# Nanobody design review: plasmid stabilization system protein

The target was a plasmid stabilization system protein from Gammaproteobacteria.

Target sequence: MPCEIVWLPSAARDVDRLRSCIKSENPLAAQRAAKRIIEGVNIPQENPEAGAPVAGFIDYRVLMLTFGAGEYIIRYRRETVTRVVIIRVSHSKEDNF

Starting nanobody, numbered sequentially along the chain: QWQLVESGGGLVQAGGSLRLSCTASGFTLSVFNTGWYRQTAGNEREWVAWISSSGDTKYADSVKGRFTISRDNAKNTVYLQMNSLKPEDTAVYYCAAHGFDPGEDRVVSYWGQGTPVTVSS

Predicted starting complex, target first:
Amino acid sequence: MPCEIVWLPSAARDVDRLRSCIKSENPLAAQRAAKRIIEGVNIPQENPEAGAPVAGFIDYRVLMLTFGAGEYIIRYRRETVTRVVIIRVSHSKEDNF
Amino acid sequence: QWQLVESGGGLVQAGGSLRLSCTASGFTLSVFNTGWYRQTAGNEREWVAWISSSGDTKYADSVKGRFTISRDNAKNTVYLQMNSLKPEDTAVYYCAAHGFDPGEDRVVSYWGQGTPVTVSS
């Protein structure tokens, strides 16, 4: 049975930020990117062990997904055996948006 | 239909080496984040190594310096070279690919069925 997904407000804002940055240049690309990010959350929902552990942060994991010209990074925590918390979402080139 | 098939497992003495292969069919492996995982009975699968679509690699602390992940795009295959094997490396090894599959037009997580590795003392 898949885990419950909980979005921290920071992660929800991250998705909105990423969509808004792309939308001003290409609205269709922004829509596709947001869809792919949300679909990516299904991976830790079904397989919370799929992400790589984060050094110094027990229970935190990072999953990298390739889409378009870079990688989207989902940082999440396995809070319980049935619950995954989405902490942050970023793009590998976010400083250059 | 897609497949992801591991091979190269077996029985080896401590200090020995094995090379695992993970070959994809029905999709292009190089556009995914591909990783190796291992599982012992009664435990969850443990991440071992990954190689990103851009070629960046990362390893679990327990295997750094002993294991090397690599990719051969012409063969649609990812390898795990395992050197200086220890009894604690005994597990079923799984390959997984995570990312956007343009053929399916969605983000997927593909898993193989596993190849057993036994390291005897």

All structures and binding outcomes here were predicted from modeled complexes, and none was measured.

## CDR3 and the target helix

Trial 1 swapped binder phenylalanine 100 to tyrosine and valine 107 to isoleucine, and predicted binding was reduced. In the starting design, Phe100 lay against target Arg36 and Phe67, while Val107 met target Arg36, Glu39 and Ile43. The variant could not be placed reliably, and neither swap was tested alone. The starting design remained the template, the running best on which each trial was built.

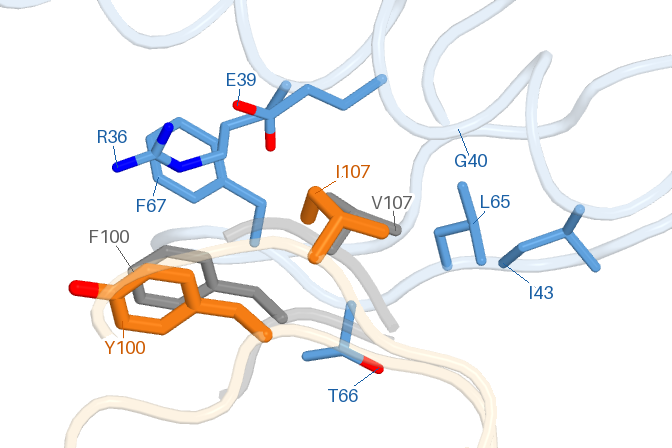
Phenylalanine 100 to tyrosine and valine 107 to isoleucine are overlaid on the template's pose, with old side chains gray, new ones orange and target residues, including Arg36, Ile43 and Phe67, blue. In every panel, a dashed line is a polar contact in that particular model; only those that persist from model to model count as bonds in the text.

Trial 2 changed binder serine 109 to glycine and gave a far poorer predicted binder. Ser109 had rested against target Ile43. Glycine removes that side chain and frees the backbone, which may have loosened CDR3, although there was no dependable model to check this against.

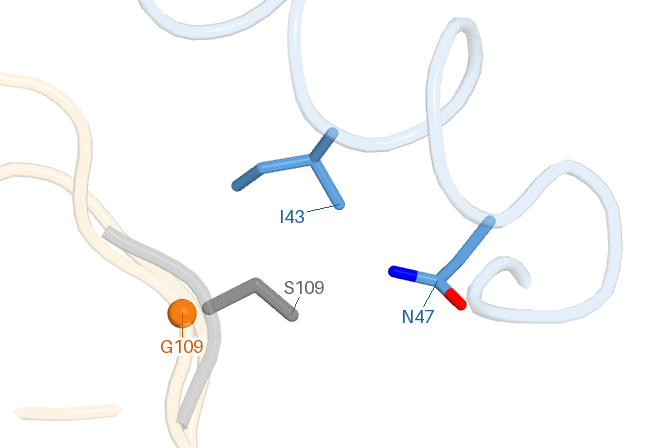
Serine 109 to glycine is overlaid on the template's pose near target Ile43 and Asn47.

In trial 3, binder asparagine 33 to serine and phenylalanine 100 to lysine greatly reduced predicted binding. Asn33, in CDR1, had hydrogen-bonded to the backbone of target Met64. The new complex was uncertain, but lysine would put a positive charge where an aromatic ring had met target Arg36, so repulsion was a plausible contributor.

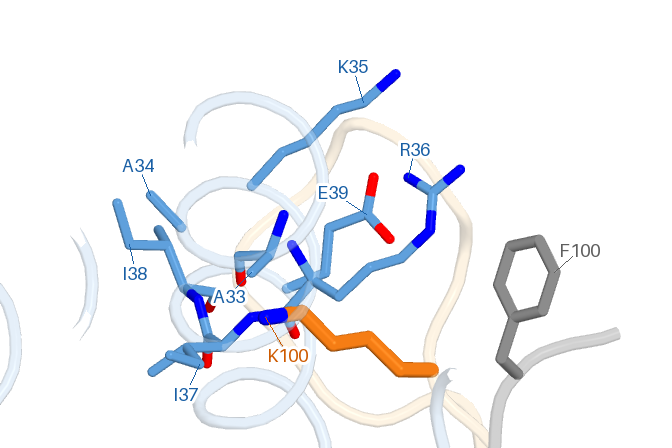
Phenylalanine 100 to lysine is overlaid on the template's pose beside target Ala33 through Glu39.

Trial 4 swapped binder valine 108 to isoleucine, and the variant was predicted to bind much more weakly. Val108 had only grazed target Ile43, and the variant had no reliable placement. The contacts did not explain so large a loss.

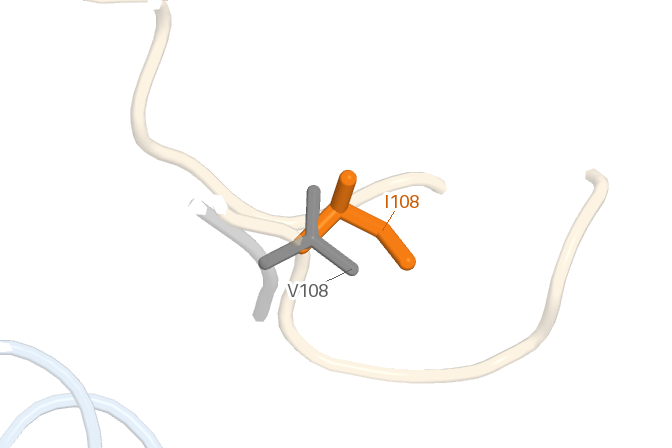
Valine 108 to isoleucine is overlaid on the template's pose, with no target residue near enough to draw.

## The binder loops around target Met64 to Glu71

Trial 5 combined binder asparagine 33 to serine with serine 53 to glycine, and predicted binding improved. Ser33 kept the hydrogen bond to the backbone of target Met64. Ser53 had both touched and hydrogen-bonded to target Thr66, whereas Gly53 bonded to it through the backbone. Smaller residues may have let the loops settle against the target strand. Both swaps entered the template.

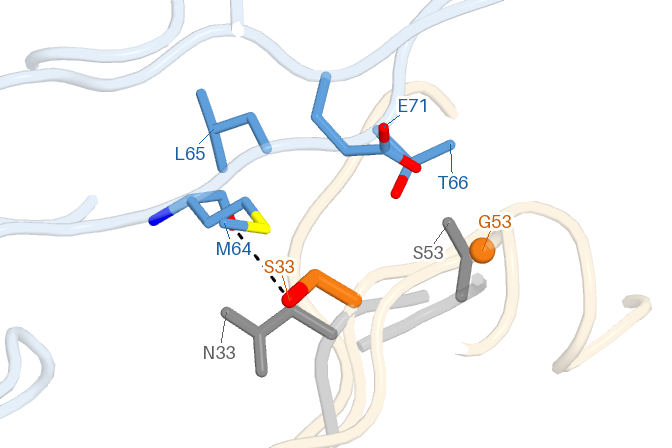
Asparagine 33 to serine and serine 53 to glycine are shown with target Met64, Thr66 and Glu71.

Trial 6 changed binder aspartate 56 to arginine and produced a better predicted binder. Asp56 had sat close to target Glu71, another negative charge. Arg56 made only glancing contacts, so relief of repulsion seemed a likelier cause than any grip of its own. Elsewhere, binder Ser52 gained a hydrogen bond to target Glu71, binder Trp50 reached target Phe97, and binder Glu44 formed a salt bridge with target Arg61. Arg56 was carried forward.

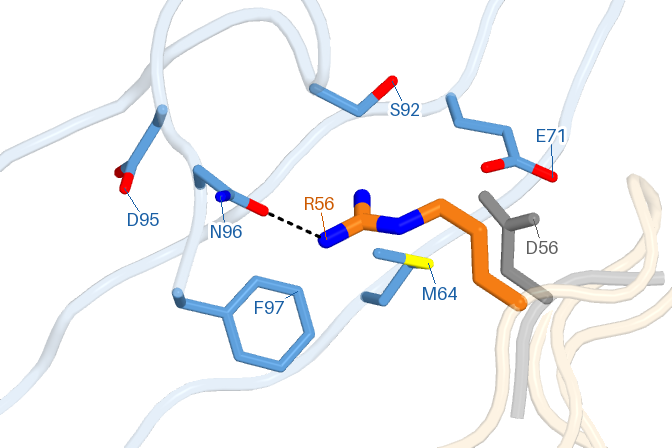
Aspartate 56 to arginine is shown with target Met64, Glu71, Asp95 and Phe97.

In trial 7, binder valine 31 to tyrosine and serine 52 to histidine sharply reduced predicted binding. Position 31 only brushed target Thr66 either way. His52 contacted target Met64, Thr66 and Glu71, but traded serine's hydrogen bond to Glu71 for one to Thr66. The salt bridge to target Arg61 and packing against target Glu49 and Phe97 also disappeared, suggesting that added bulk had shifted the binder.

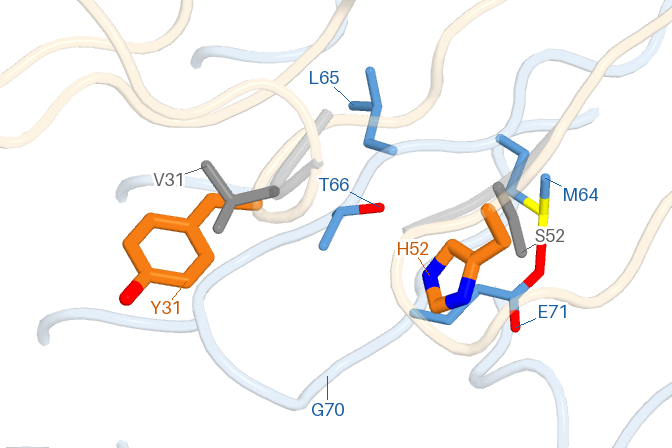
Valine 31 to tyrosine and serine 52 to histidine are shown with target Met64, Thr66 and Glu71.

Trial 8 paired binder serine 52 to tyrosine with arginine 56 to glycine, giving a much poorer predicted binder. No trustworthy complex emerged. Tyrosine may have been too large for the spot where Ser52 met target Met64 and Glu71, but its effect could not be separated from the loss of Arg56.

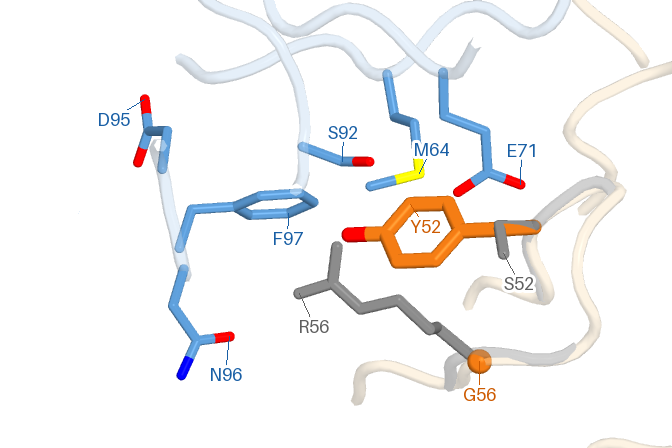
Serine 52 to tyrosine and arginine 56 to glycine are overlaid on the template's pose near target Met64, Glu71 and Phe97.

Trial 9 swapped binder arginine 56 to phenylalanine and phenylalanine 100 to glutamate, and predicted binding fell. Phe56 lay against target Met64 and Phe97, which arginine had only skimmed. Glu100 kept the contacts with target Arg36 and Phe67 and added salt bridges to Arg32 and Arg36. Binder Arg45 lost its hydrogen bond to target Asn47, but the contacts mostly looked favorable and did not account for the result.

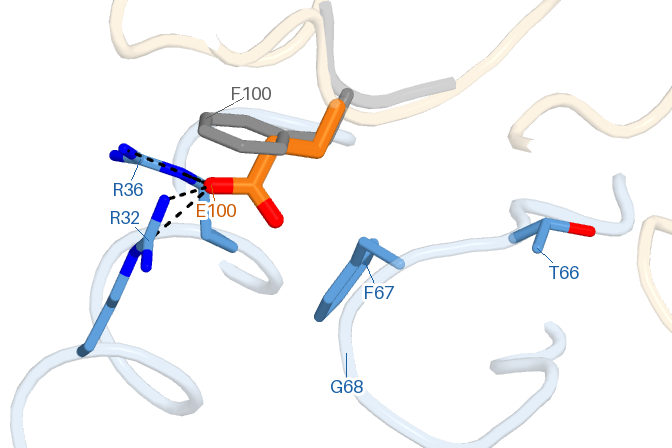
Phenylalanine 100 to glutamate is shown with target Arg32, Arg36 and Phe67.

With binder serine 33 to tyrosine and serine 52 to leucine, the trial 10 variant was predicted to bind far more weakly. Tyr33 pressed against target Leu63 and Met64, and Leu52 against Met64. The serines' hydrogen bonds to the target's Met64 backbone and Glu71 were gone, as was the bond from binder Ser54 to Glu71. Hydrophobic bulk apparently substituted poorly for these polar links.

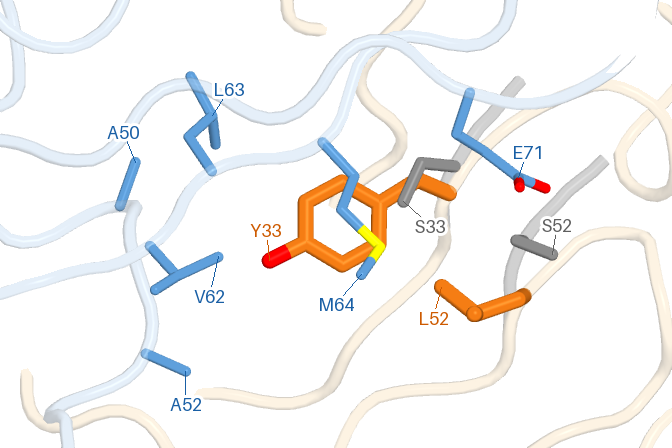
Serine 33 to tyrosine and serine 52 to leucine are shown with target Leu63, Met64 and Glu71.

## Around target Arg36, Thr66 and Phe67

Trial 11 changed binder phenylalanine 100 to valine, and predicted binding was reduced. Valine still touched target Arg36 and Phe67. Its short, branched side chain probably covered them less well than a flat ring, which can stack against both arginine and phenylalanine.

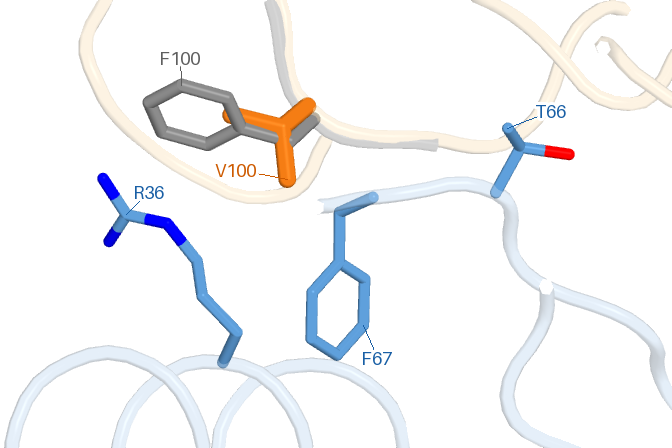
Phenylalanine 100 to valine is shown with target Arg36, Thr66 and Phe67.

In trial 12, binder glycine 53 to asparagine and glycine 99 to alanine made a far poorer predicted binder. Both glycines had lightly touched target Thr66. The variant could not be modeled with confidence, but either site may have lacked room for the side chain or needed glycine's backbone freedom.

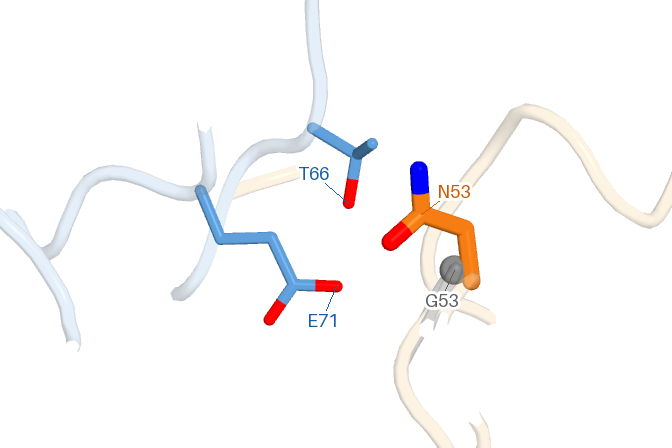
Glycine 53 to asparagine is overlaid on the template's pose near target Thr66 and Glu71.

Trial 13 swapped binder valine 31 to glutamate and phenylalanine 100 to tryptophan, and the variant was predicted to bind more tightly. Trp100 kept the packing against target Arg36 and Phe67, although binder Asp105 lost its salt bridge to Arg36. Glu31, like valine, hardly reached target Thr66. The broader ring was a plausible source of the gain, but neither swap was isolated. Both joined the template.

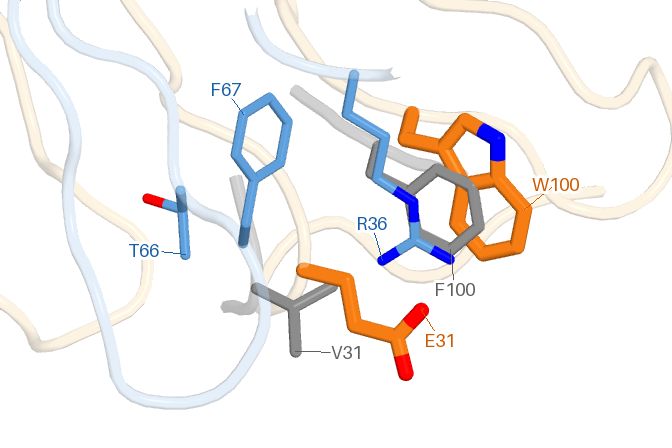
Valine 31 to glutamate and phenylalanine 100 to tryptophan are shown with target Arg36, Thr66 and Phe67.

## CDR2 and CDR3 near target Glu71 and Ile43

Trial 14 changed binder serine 52 to aspartate, and predicted binding dropped steeply. A hydroxyl that had hydrogen-bonded to target Glu71 became a negative charge beside it, probably repelling it. Binder Ser54 also lost a hydrogen bond to Glu71, and binder Ser33 lost one to target Thr66.

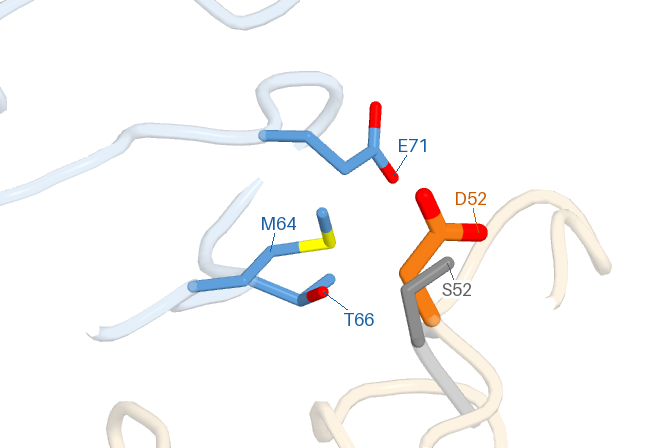
Serine 52 to aspartate is shown with target Met64, Thr66 and Glu71.

Trial 15 combined binder serine 33 to alanine with glycine 53 to serine and yielded a poorer predicted binder. Ala33 touched target Met64 but, lacking a hydroxyl, gave up the hydrogen bonds to its backbone and to target Thr66. Ser53 bonded to target Thr66 and Glu71, yet the pair still fell short.

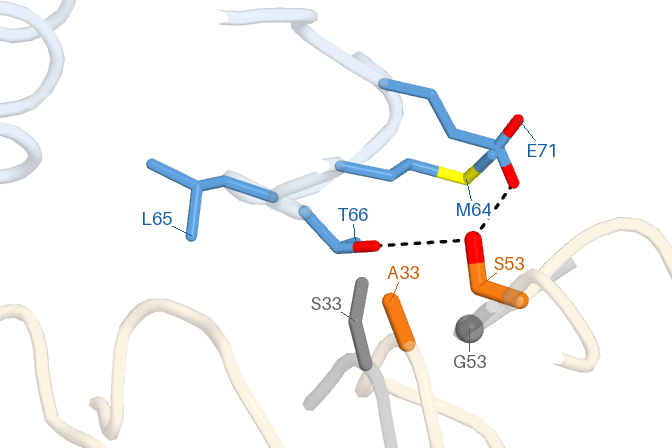
Serine 33 to alanine and glycine 53 to serine are shown with target Met64, Thr66 and Glu71.

In trial 16, binder glycine 99 to arginine greatly reduced predicted binding. Gly99 had made only marginal contact with target Ile43, and the variant's placement was uncertain. A long, charged side chain may have distorted the loop between binder His98 and Trp100, both of which lay against the target.

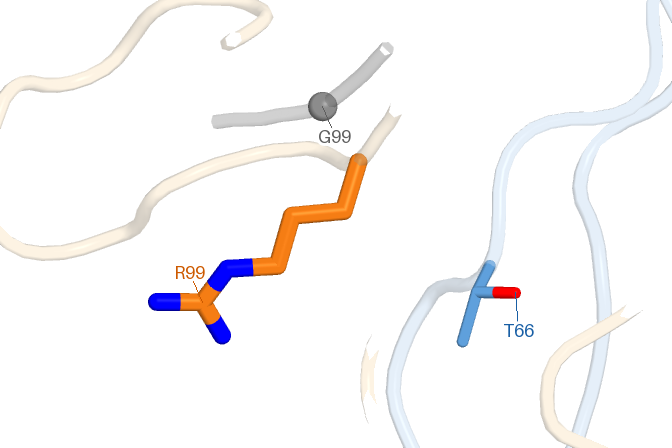
Glycine 99 to arginine is overlaid on the template's pose near target Thr66.

Trial 17 swapped binder arginine 106 to lysine, leaving predicted binding essentially unchanged. Both positive residues only brushed target Glu39, consistent with a peripheral position. New hydrogen bonds from CDR2 to target Glu71 and Ser92 brought no clear benefit, and the template kept Arg106.

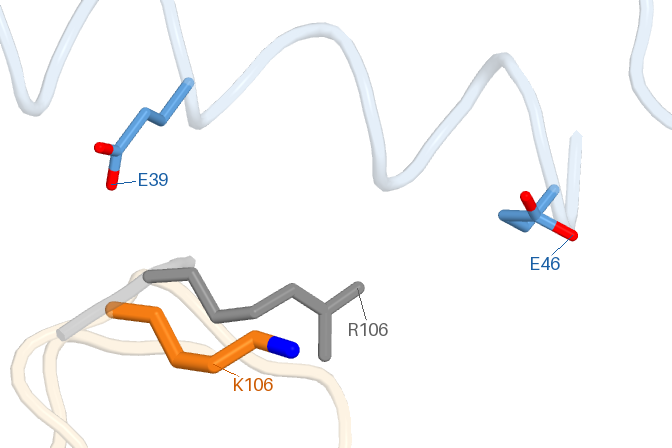
Arginine 106 to lysine is shown with target Glu39 and Glu46.

With binder glycine 53 to serine and histidine 98 to tyrosine, the trial 18 variant was predicted to bind more weakly. Tyr98 retained histidine's contacts with target Ile43 and Leu63 and also reached Ala50, while Ser53 bonded to target Thr66 and Glu71. Binder Arg45 lost its hydrogen bond to target Asn47. The tyrosine's own effect remained unknown.

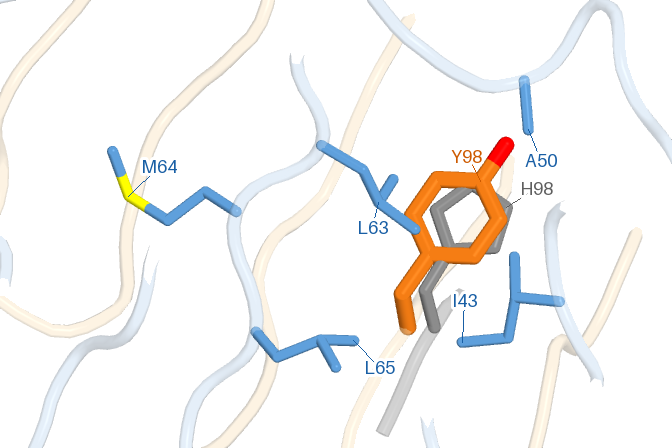
Histidine 98 to tyrosine is shown with target Ile43, Ala50 and Leu63.

Trial 19 changed binder glycine 53 to serine alone, and predicted binding was reduced. Serine touched target Thr66 and hydrogen-bonded to Glu71, but glycine's backbone bond to Thr66 was lost. A close backbone approach may have mattered more than added polar contacts. This swap could also have contributed to the losses in trials 15 and 18.

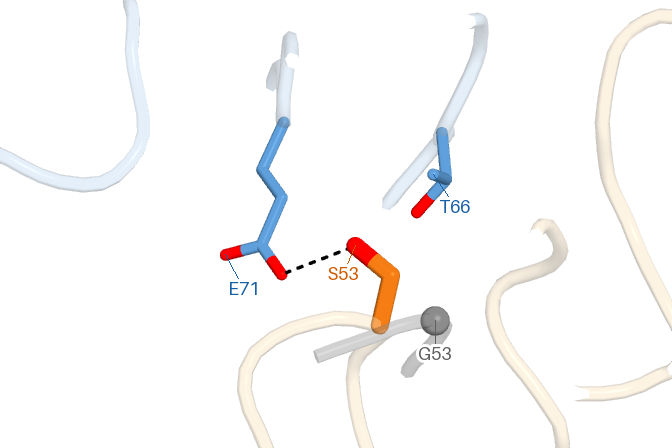
Glycine 53 to serine is shown with target Thr66 and Glu71.

## The whole interface

The best design came from trial 13. It was a far better predicted binder than the start, with a confidently modeled interface. It carried valine 31 to glutamate, asparagine 33 to serine, serine 53 to glycine, aspartate 56 to arginine and phenylalanine 100 to tryptophan.

Final sequence: QWQLVESGGGLVQAGGSLRLSCTASGFTLSEFSTGWYRQTAGNEREWVAWISGSGRTKYADSVKGRFTISRDNAKNTVYLQMNSLKPEDTAVYYCAAHGWDPGEDRVVSYWGQGTPVTVSS

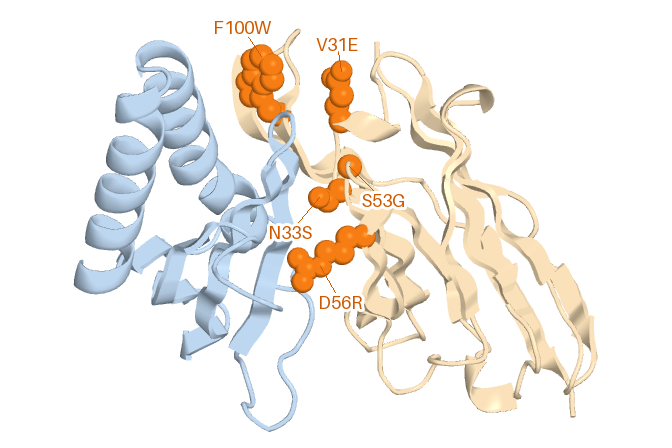
The final complex is shown with the target pale blue, the binder pale orange and side chains that differ from the start as orange spheres.

Against target Met64, Thr66 and Glu71, the predictions favored small binder residues that form hydrogen bonds: serine at 33 and 52 and glycine at 53, supported by Ser54. Arginine was preferred to aspartate at binder position 56. Against target Arg36 and Phe67, they favored a large aromatic side chain at binder position 100, with binder His98 and Val107 covering target Ile43 nearby.

Binder Tyr37, Trp47 and Trp50 covered the target loop from Ala50 to Pro53. Binder Glu44 paired with target Arg61 and Arg78, and binder Arg45 with target Glu49. These positions were never varied, so only their modeled contacts argued for keeping them.

The predictions disfavored acidic residues near target Glu71, variants with bulk at binder positions 33, 52 or 53, and replacement of binder Gly99. Even small swaps at binder Val108 and Ser109 were costly. Overall, they favored a close fit along the target strand over extra contacts from larger side chains.